Mutating a minibinder against a GntR-type HTH protein

Target, an HTH gntR-type domain-containing protein from Actinomycetes: MEWDPLRSRWEQVHEVITARIRAGTYPPGQRIPSLLDIQAEFGIANVTARKVLVKLREDGLVVSPPGMGTFVVRELPPETD

Starting minibinder, 77 residues: EMTTAEQVRQILDDYKNAKKNGASDKVIGEKADKMEDAVDELEADPEALRKSRELRAIKDELIPLLNDRLGFPERKQ

The two are predicted to dock like this:
């Protein structure tokens, strides 16, 4: 992945994963890649991958039931950003 | 450019000062973003980390602060 130096790396990864969710690459109800998978794909630190997951949850795009992983919500929120 | 120990220490100090001075969450978050990018850059350059105890020490200080802000207990450093 080619980084834009004007934006933080977590923001750029978050944008890619959001686009995958909205495009249906990760359909509603499906588990998204784990922290380790995100780290390996994008070459980012664990803390940065954790930031991406936190932001996806704050955006209402995913849920993380305890002990079950992280899943795309059943109904995606409106595209506002 | 990146990533001298002095530059990374300044980034850390900016975060600590913003928290100590009661800056808004937005401002503190912007400082945290810079610390995250510094960790990413340090981990992308393992030779620099191998050669510099100072860089390793600063990274070890950054990671617990970032995890605490995300609401995760410290797990690995």
């Amino acid at each position: 992945m080619e980084w834009d130096p004007l934006r933080s790396r977590w923001e750029q990864v978050h944008e890619v994963i959001t686009a995958r969710i909205r495009a249906g690459t990760y359909p509603p109800g499906q588990r998204i890649p784990s922290l380790l998978d995100i780290q390996a794909e994008f070459g980012i630190a664990n803390v940065t991958a954790r930031k991406v997951l936190v932001k996806l949850r704050e955006d209402g795009l995913v849920v993380s039931p305890p002990g079950m992983g992280t899943f795309v919500v059943r109904e995606l929120p409106p595209e506002t950003d | 450019e990146m990533t001298t120990a002095e530059q990374v220490r300044q980034i850390l100090d900016d975060y600590k000062n913003a928290k100590k001075n009661g800056a808004s969450d937005k401002v503190i978050g912007e400082k945290a973003d810079k610390m995250e990018d510094a960790v990413d850059e340090l981990e992308a350059d393992p030779e620099a980390l191998r050669k510099s105890r100072e860089l390793r020490a600063i990274k070890d200080e950054l990671i617990p602060l970032l995890n605490d802000r995300l609401g995760f207990p410290e797990r690995k450093q």

The site is a largely helical surface of the target, formed around Ser8 to Trp10 and a stretch beginning at Ile44. At the start, the binder's helix 2 presents Asp33, Glu36, Asp37, Asp40 and Glu43 to it, while Leu66, Leu70 and Phe72 of helix 4 lie against the target's Val47, Arg50, Lys51 and Val54.

All structures and changes in binding described here are computed, with none measured at the bench. Each design is made from, and compared with, the best so far, called the reference. Mutations are always in the binder.

1. Problem: What does N67Y, in helix 4, do to the starting design? Solution: It is expected to enhance affinity. Asn67 only grazes the target's Val47 and Arg50, whereas Tyr67 rests against both and hydrogen-bonds to the target's Asn46. The larger ring probably covers surface that asparagine can hardly reach. Elsewhere, binder Asp33 gains a salt bridge to target Lys51. This design becomes the reference.

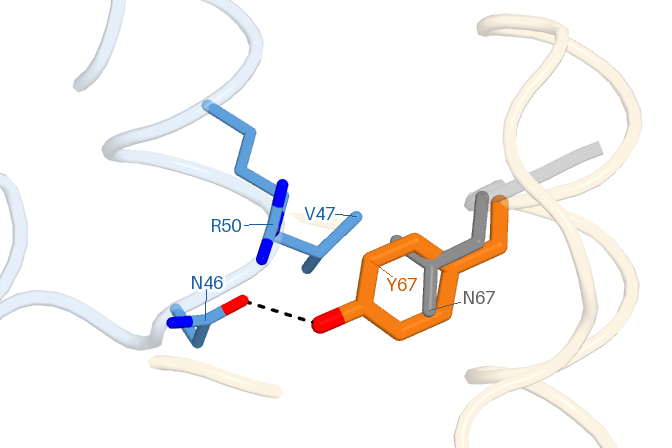
N67Y beside target Asn46, Val47 and Arg50, with the old side chain in gray, the new one in orange and target residues in blue. These views use one predicted model apiece and draw its polar contacts as dashes; the text counts only contacts that most of the models share.

2. Problem: How does the charge reversal R75E, in helix 4, fare? Solution: It ranks worse. Arg75 lies near the like-charged target Arg50 in the starting design, but has no lasting target contact in the reference. With Glu75, the binder cannot be placed reliably on the target. The contacts do not explain the loss, and Arg75 stays.

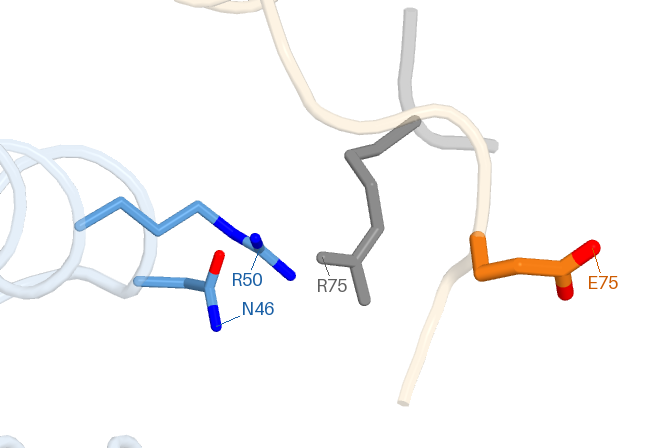
R75E overlaid on the earlier design's pose, with target Asn46 and Arg50.

3. Problem: What follows when D33A trims a helix 2 side chain to a methyl group? Solution: The modelled interaction gets much weaker. Asp33 sits against the target's Ser8 and Trp10, hydrogen-bonds to Trp10 and pairs with the charge of Lys51. Alanine can make neither polar interaction, which may be why no convincing bound arrangement emerges. Asp33 is kept.

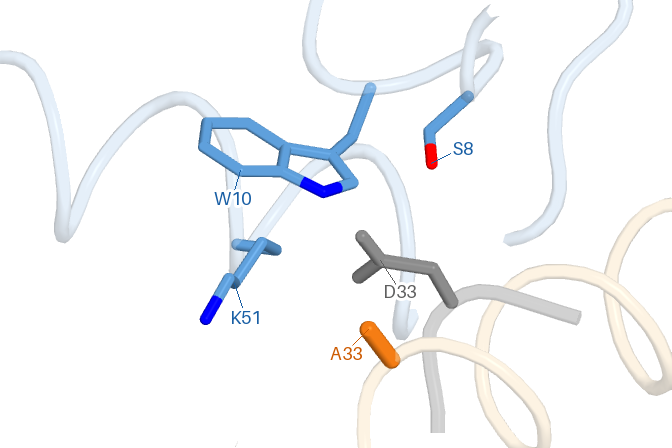
D33A with target Ser8, Trp10 and Lys51.

4. Problem: What is the effect of P73L in helix 4? Solution: It outperforms the reference in silico by a wide margin. Pro73 has no consistent contact, while Leu73 leans on the target's Lys51. Its neighbors adjust too: Glu74 now meets target Val54 and forms a salt bridge with target Arg57, as Phe72 leaves target Arg50. Proline lacks the backbone NH used in helical hydrogen bonding, so replacing it may help this end of the helix settle against the target. The reference now carries N67Y+P73L.

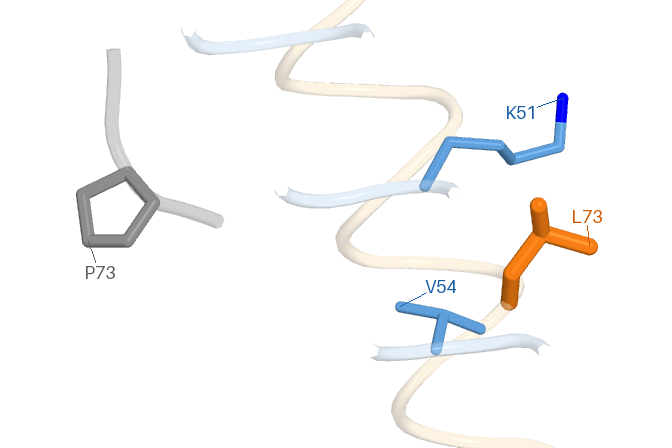
P73L near target Lys51 and Val54, with the old binder overlaid on the new pose.

5. Problem: How does D40M, in helix 2, compare with the new reference? Solution: It is predicted to be severely damaging. Asp40 nestles among the target's Arg9, Ile44 and Thr48, hydrogen-bonding to Thr48 and to the backbone of Ala45. With Met40, the binding geometry is uncertain. A long, nonpolar side chain is presumably a poor substitute for a compact hydrogen-bond acceptor. The mutation is dropped.

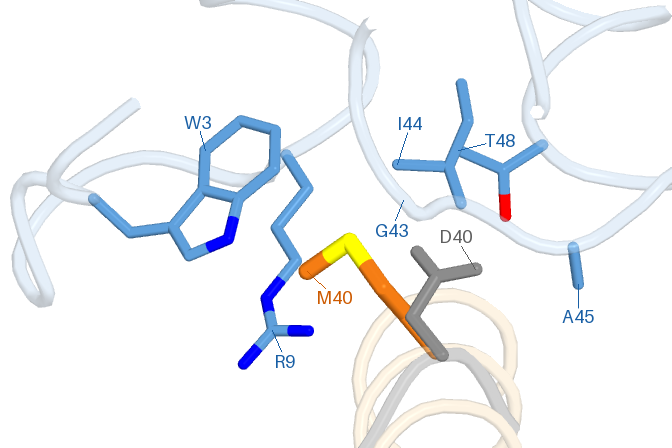
D40M overlaid on the earlier design's pose, among target residues including Arg9, Ile44, Ala45 and Thr48.

6. Problem: What happens with D37I, one turn earlier in helix 2? Solution: The design ranks far worse. Asp37 touches the target's Ser8 and Arg9 and hydrogen-bonds to the Arg9 backbone. The Ile37 design yields no dependable complex, plausibly because a hydrocarbon side chain leaves that backbone group without its partner. Asp37 remains.

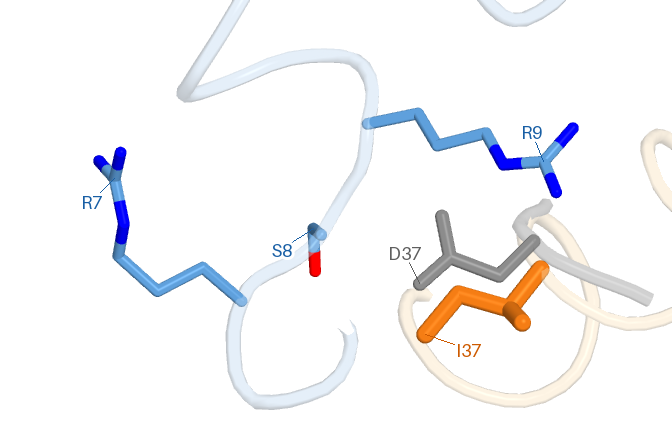
D37I beside target Arg7, Ser8 and Arg9.

7. Problem: What does D40V, with its small branched side chain, do in helix 2? Solution: It is expected to reduce affinity sharply. Val40 touches the target's Ile44 and Ala45 but lacks aspartate's hydrogen bonds, and the binder shifts. Binder Asp33 gives up its Ser8 contact, Trp10 hydrogen bond and Lys51 salt bridge to pair with target Arg9, while binder Glu36 takes over bonding to the target's Ala45 backbone. Together with D40M, this suggests that the polar bonds of Asp40 hold the helix in register. The reference stands.

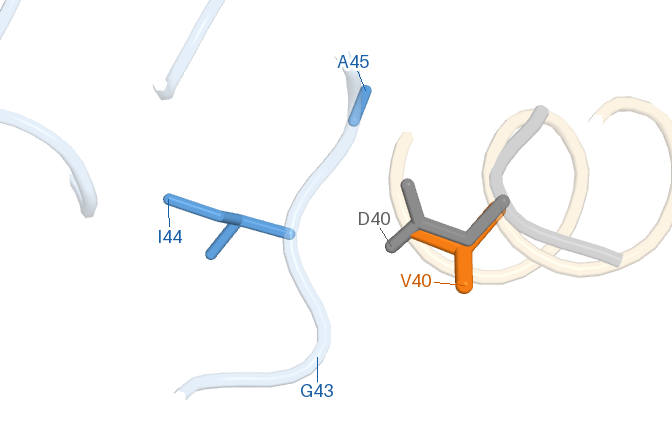
D40V near target Gly43, Ile44 and Ala45, with the old binder overlaid on the new pose.

8. Problem: How does the design respond to L70W in helix 4? Solution: It underperforms badly in silico. Leu70 lies against the target's Arg50 and Lys51, whose long side chains offer nonpolar surface beneath their charged tips. With Trp70, no trustworthy placement is found, perhaps because the rigid indole is too large for that space. Leu70 is retained.

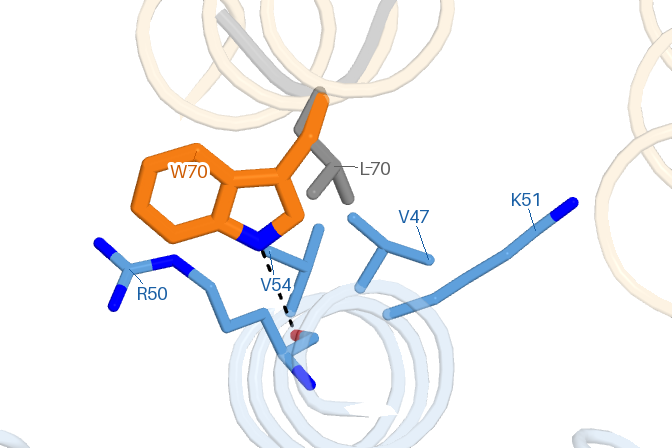
L70W among target Val47, Arg50, Lys51 and Val54.

9. Problem: What comes of Q77Y, in the loop that ends the binder? Solution: The modelled interaction becomes far weaker. Gln77 hydrogen-bonds to the target's Arg57 and Val54 backbone. Tyr77 instead touches and hydrogen-bonds to the target's Glu58. The new bond apparently secures the tail less well than the old ones, and Gln77 stays.

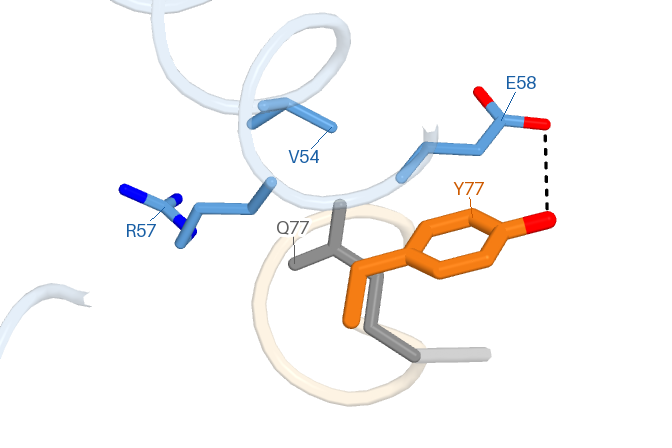
Q77Y with target Val54, Arg57 and Glu58.

10. Problem: What changes when E41D shortens an acidic side chain in helix 2? Solution: The mutation is predicted to be tolerated, ranking about level with the reference. Asp41 keeps the salt bridge that Glu41 makes with target Arg9, and binder Asp37 gains a backbone hydrogen bond with the same arginine. Either length seems able to deliver the charge. With no clear gain, the reference keeps Glu41.

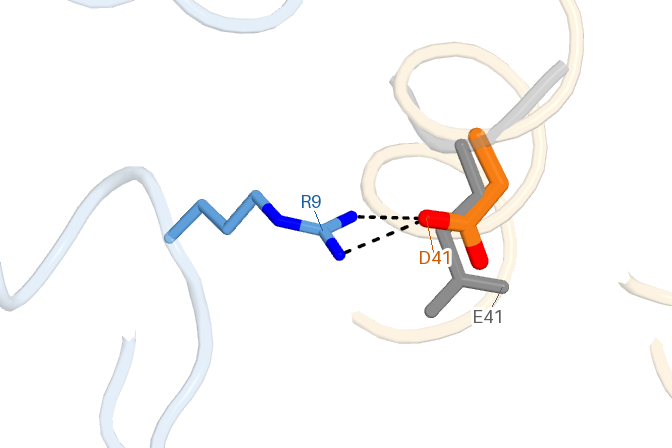
E41D beside target Arg9.

11. Problem: What changes when D33E lengthens an acidic side chain in helix 2? Solution: The design ranks worse. Glu33 reproduces aspartate's contacts with the target's Ser8, Trp10 and Lys51, although binder Asp37 stops resting against target Arg9. The extra methylene may nudge the helix out of its best fit, but such similar contacts explain little. The mutation is set aside.

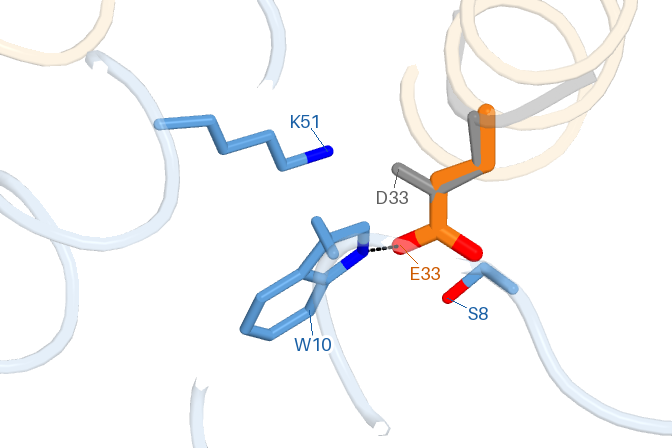
D33E with target Ser8, Trp10 and Lys51.

12. Problem: Where does E36R, in helix 2, rank? Solution: It ranks far worse than the reference. Glu36 lies against the target's Lys51 and forms a salt bridge with it, whereas the Arg36 design has no well-defined position on the target. A long, positively charged side chain probably repels or crowds that lysine. The mutation is not carried forward.

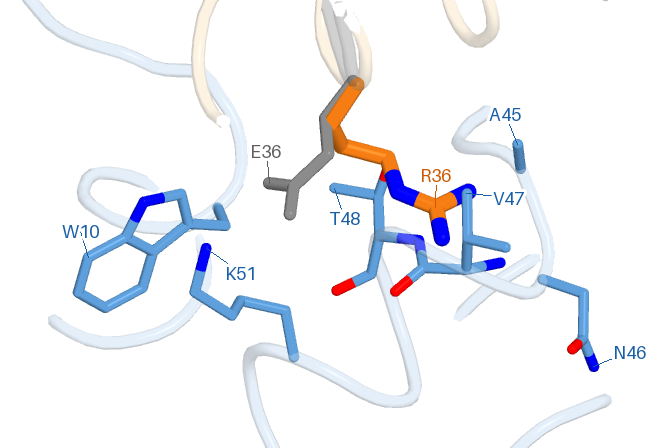
E36R overlaid on the earlier design's pose, with target residues including Trp10, Val47, Thr48 and Lys51.

13. Problem: What does the charge reversal E41K do in helix 2? Solution: It is expected to reduce affinity. Lys41 still touches the target's Arg9, but the salt bridge made by Glu41 is gone. Since aspartate is tolerated here, negative charge appears to be what the position contributes. Glu41 stays.

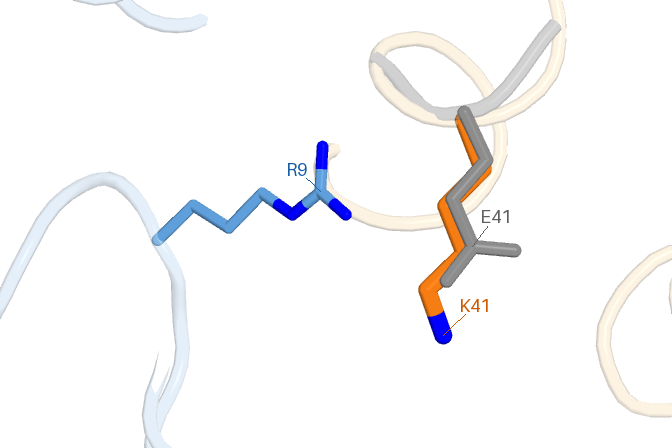
E41K beside target Arg9.

14. Problem: How does L73Y, which puts an aromatic ring in helix 4, fare? Solution: It is predicted to be highly damaging. Leucine's contact with target Lys51 gives way to a glancing touch of Tyr73 on target Val54, and binder Glu74 loses its salt bridge to target Arg57. Removing proline therefore seems to be only part of the benefit of P73L, with leucine's size and shape counting too. Leu73 is kept.

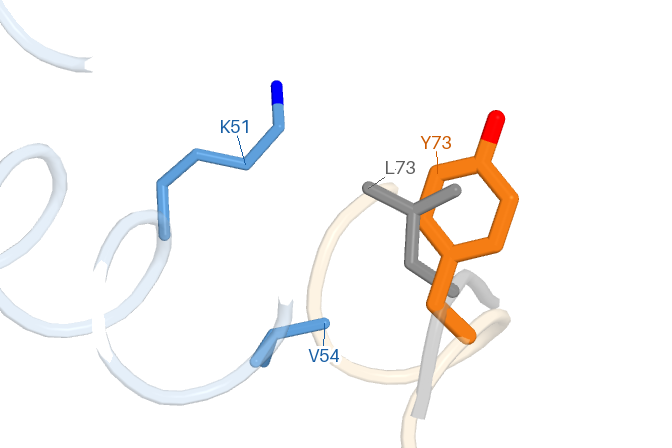
L73Y with target Lys51 and Val54.

15. Problem: What is the effect of E36H in helix 2? Solution: The modelled interaction gets stronger. Where Glu36 pairs with the target's Lys51, His36 rests on its Val47 and hydrogen-bonds to its Thr48. Binder Gln77 gains contact with target Glu58, while binder Asp33 loses its Lys51 salt bridge and binder Asp37 its packing against Arg9. Position 36 evidently need not be acidic: a compact, mostly neutral ring may fit where the long, charged arginine does not. The reference becomes E36H+N67Y+P73L.

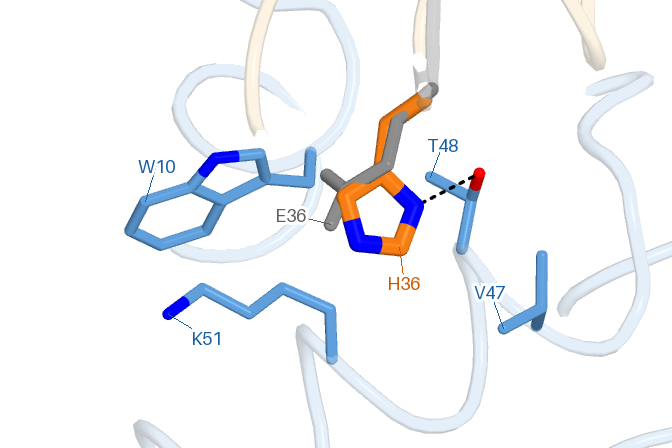
E36H among target Trp10, Val47, Thr48 and Lys51.

16. Problem: What happens when Y67D places an acid in helix 4? Solution: The design underperforms heavily in silico. Asp67 forms a salt bridge with target Arg50, but forfeits tyrosine's hydrogen bond to Asn46 and its packing against Val47 and Arg50. Binder Ile63 now touches Val47, and binder Gln77 loses its bond to the target's Val54 backbone. As with asparagine, a short side chain seems to cover too little of this patch, even with a complementary charge. Tyr67 remains.

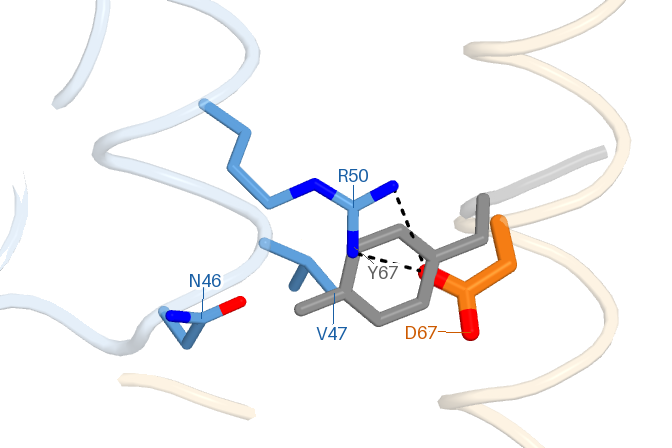
Y67D beside target Asn46, Val47 and Arg50.

17. Problem: What does I58L, an exchange of isomers in helix 4, do? Solution: Predicted affinity is essentially unchanged. Neither Ile58 nor Leu58 makes a persistent contact with the target, so a similar hydrophobic residue presumably leaves the interface as it is. The reference keeps Ile58.

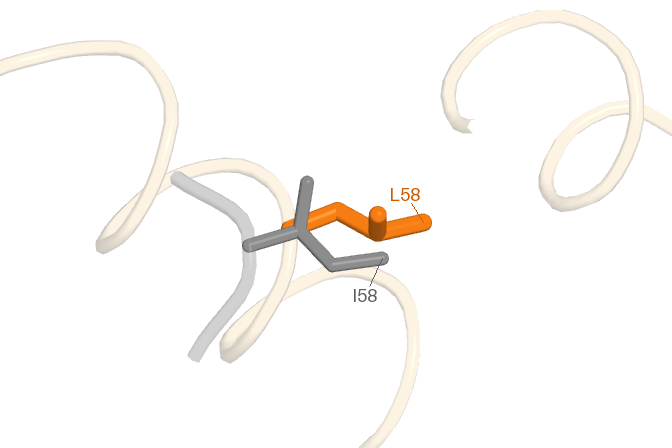
I58L, with no target residue near enough to be drawn.

18. Problem: How does E74L, in helix 4, compare with the reference? Solution: A large drop in affinity is expected. Glu74 lies against the target's Val54 and forms a salt bridge with its Arg57, while the Leu74 design cannot be positioned with confidence. Leucine could in principle supply the nonpolar contact, so the missing charge is the likelier cause. Glu74 is retained.

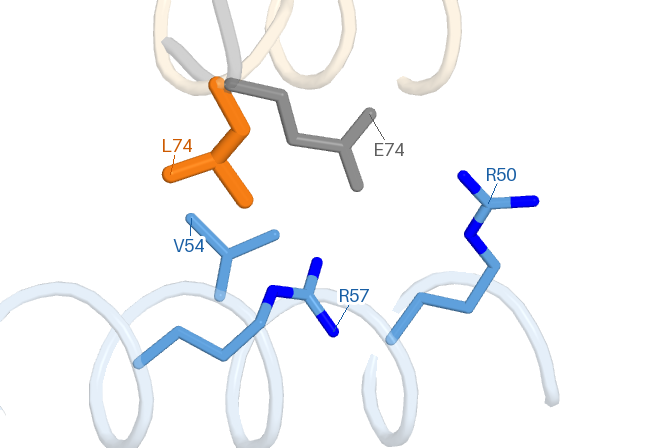
E74L overlaid on the earlier design's pose, with target Arg50, Val54 and Arg57.

19. Problem: What follows when D33F brings an aromatic ring to helix 2? Solution: The design ranks far worse. In this reference, Asp33 no longer pairs with target Lys51, but still touches the target's Ser8 and Trp10 and hydrogen-bonds to the latter. Phe33 leaves the binding mode unresolved. Its bulk may contribute, but alanine also fares poorly and glutamate less so, which points to the Trp10 hydrogen bond. Asp33 stays.

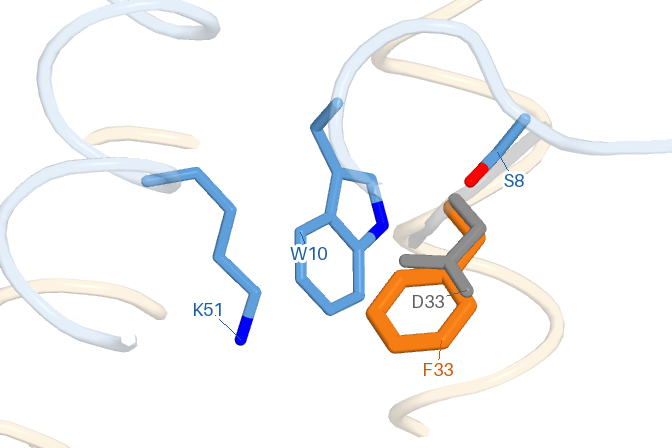
D33F with target Ser8, Trp10 and Lys51.

The best design overall is E36H+N67Y+P73L, which ranks far better than the start and has a confidently predicted interface.

Final sequence: EMTTAEQVRQILDDYKNAKKNGASDKVIGEKADKMHDAVDELEADPEALRKSRELRAIKDELIPLLYDRLGFLERKQ

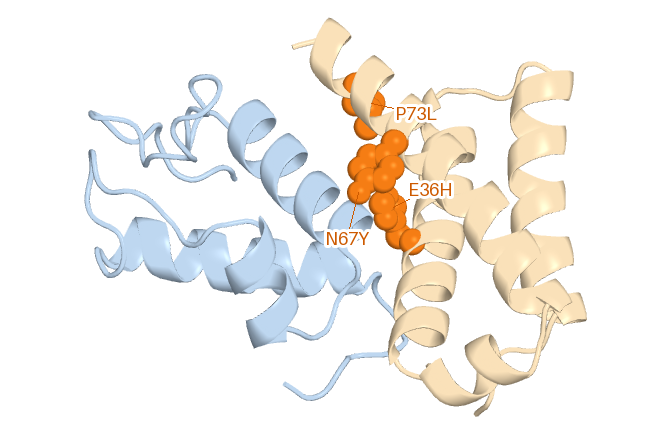
The whole final complex, with the target in pale blue, the binder in pale orange and the side chains that differ from the start as orange spheres.

Against this target, the predictions favor a polar, largely acidic face on binder helix 2. Asp33 hydrogen-bonds to target Trp10, Asp37 to the target's Arg9 backbone, and Asp40 to the target's Thr48 and Ala45 backbone. At position 33, even glutamate falls short of aspartate, whereas position 41 accepts either acid opposite target Arg9. At position 36, histidine against the target's Val47 and Thr48 is preferred to either charged residue tried.

On helix 4, they favor well-fitted nonpolar and aromatic side chains: Leu70 against the target's Arg50 and Lys51, and Tyr67 across its Asn46, Val47 and Arg50. Binder Leu66 also touches Val47, though no mutation tests it. Leucine is the best residue tried at position 73, but it is not among the final design's steady contacts and may act partly by shaping the helix end. Beyond it, Glu74 pairs with target Arg57, and Gln77 hydrogen-bonds to the target's Val54 backbone.

The predictions disfavor nonpolar replacements at binder positions 33, 37, 40 and 74, positive charge at 36 and 41, and the large aromatic rings tried at 70, 73 and 77. Although the site is rich in arginine and lysine, new acids at 67 and 75 also rank worse, so complementary charge appears to help only where the side chain also fits.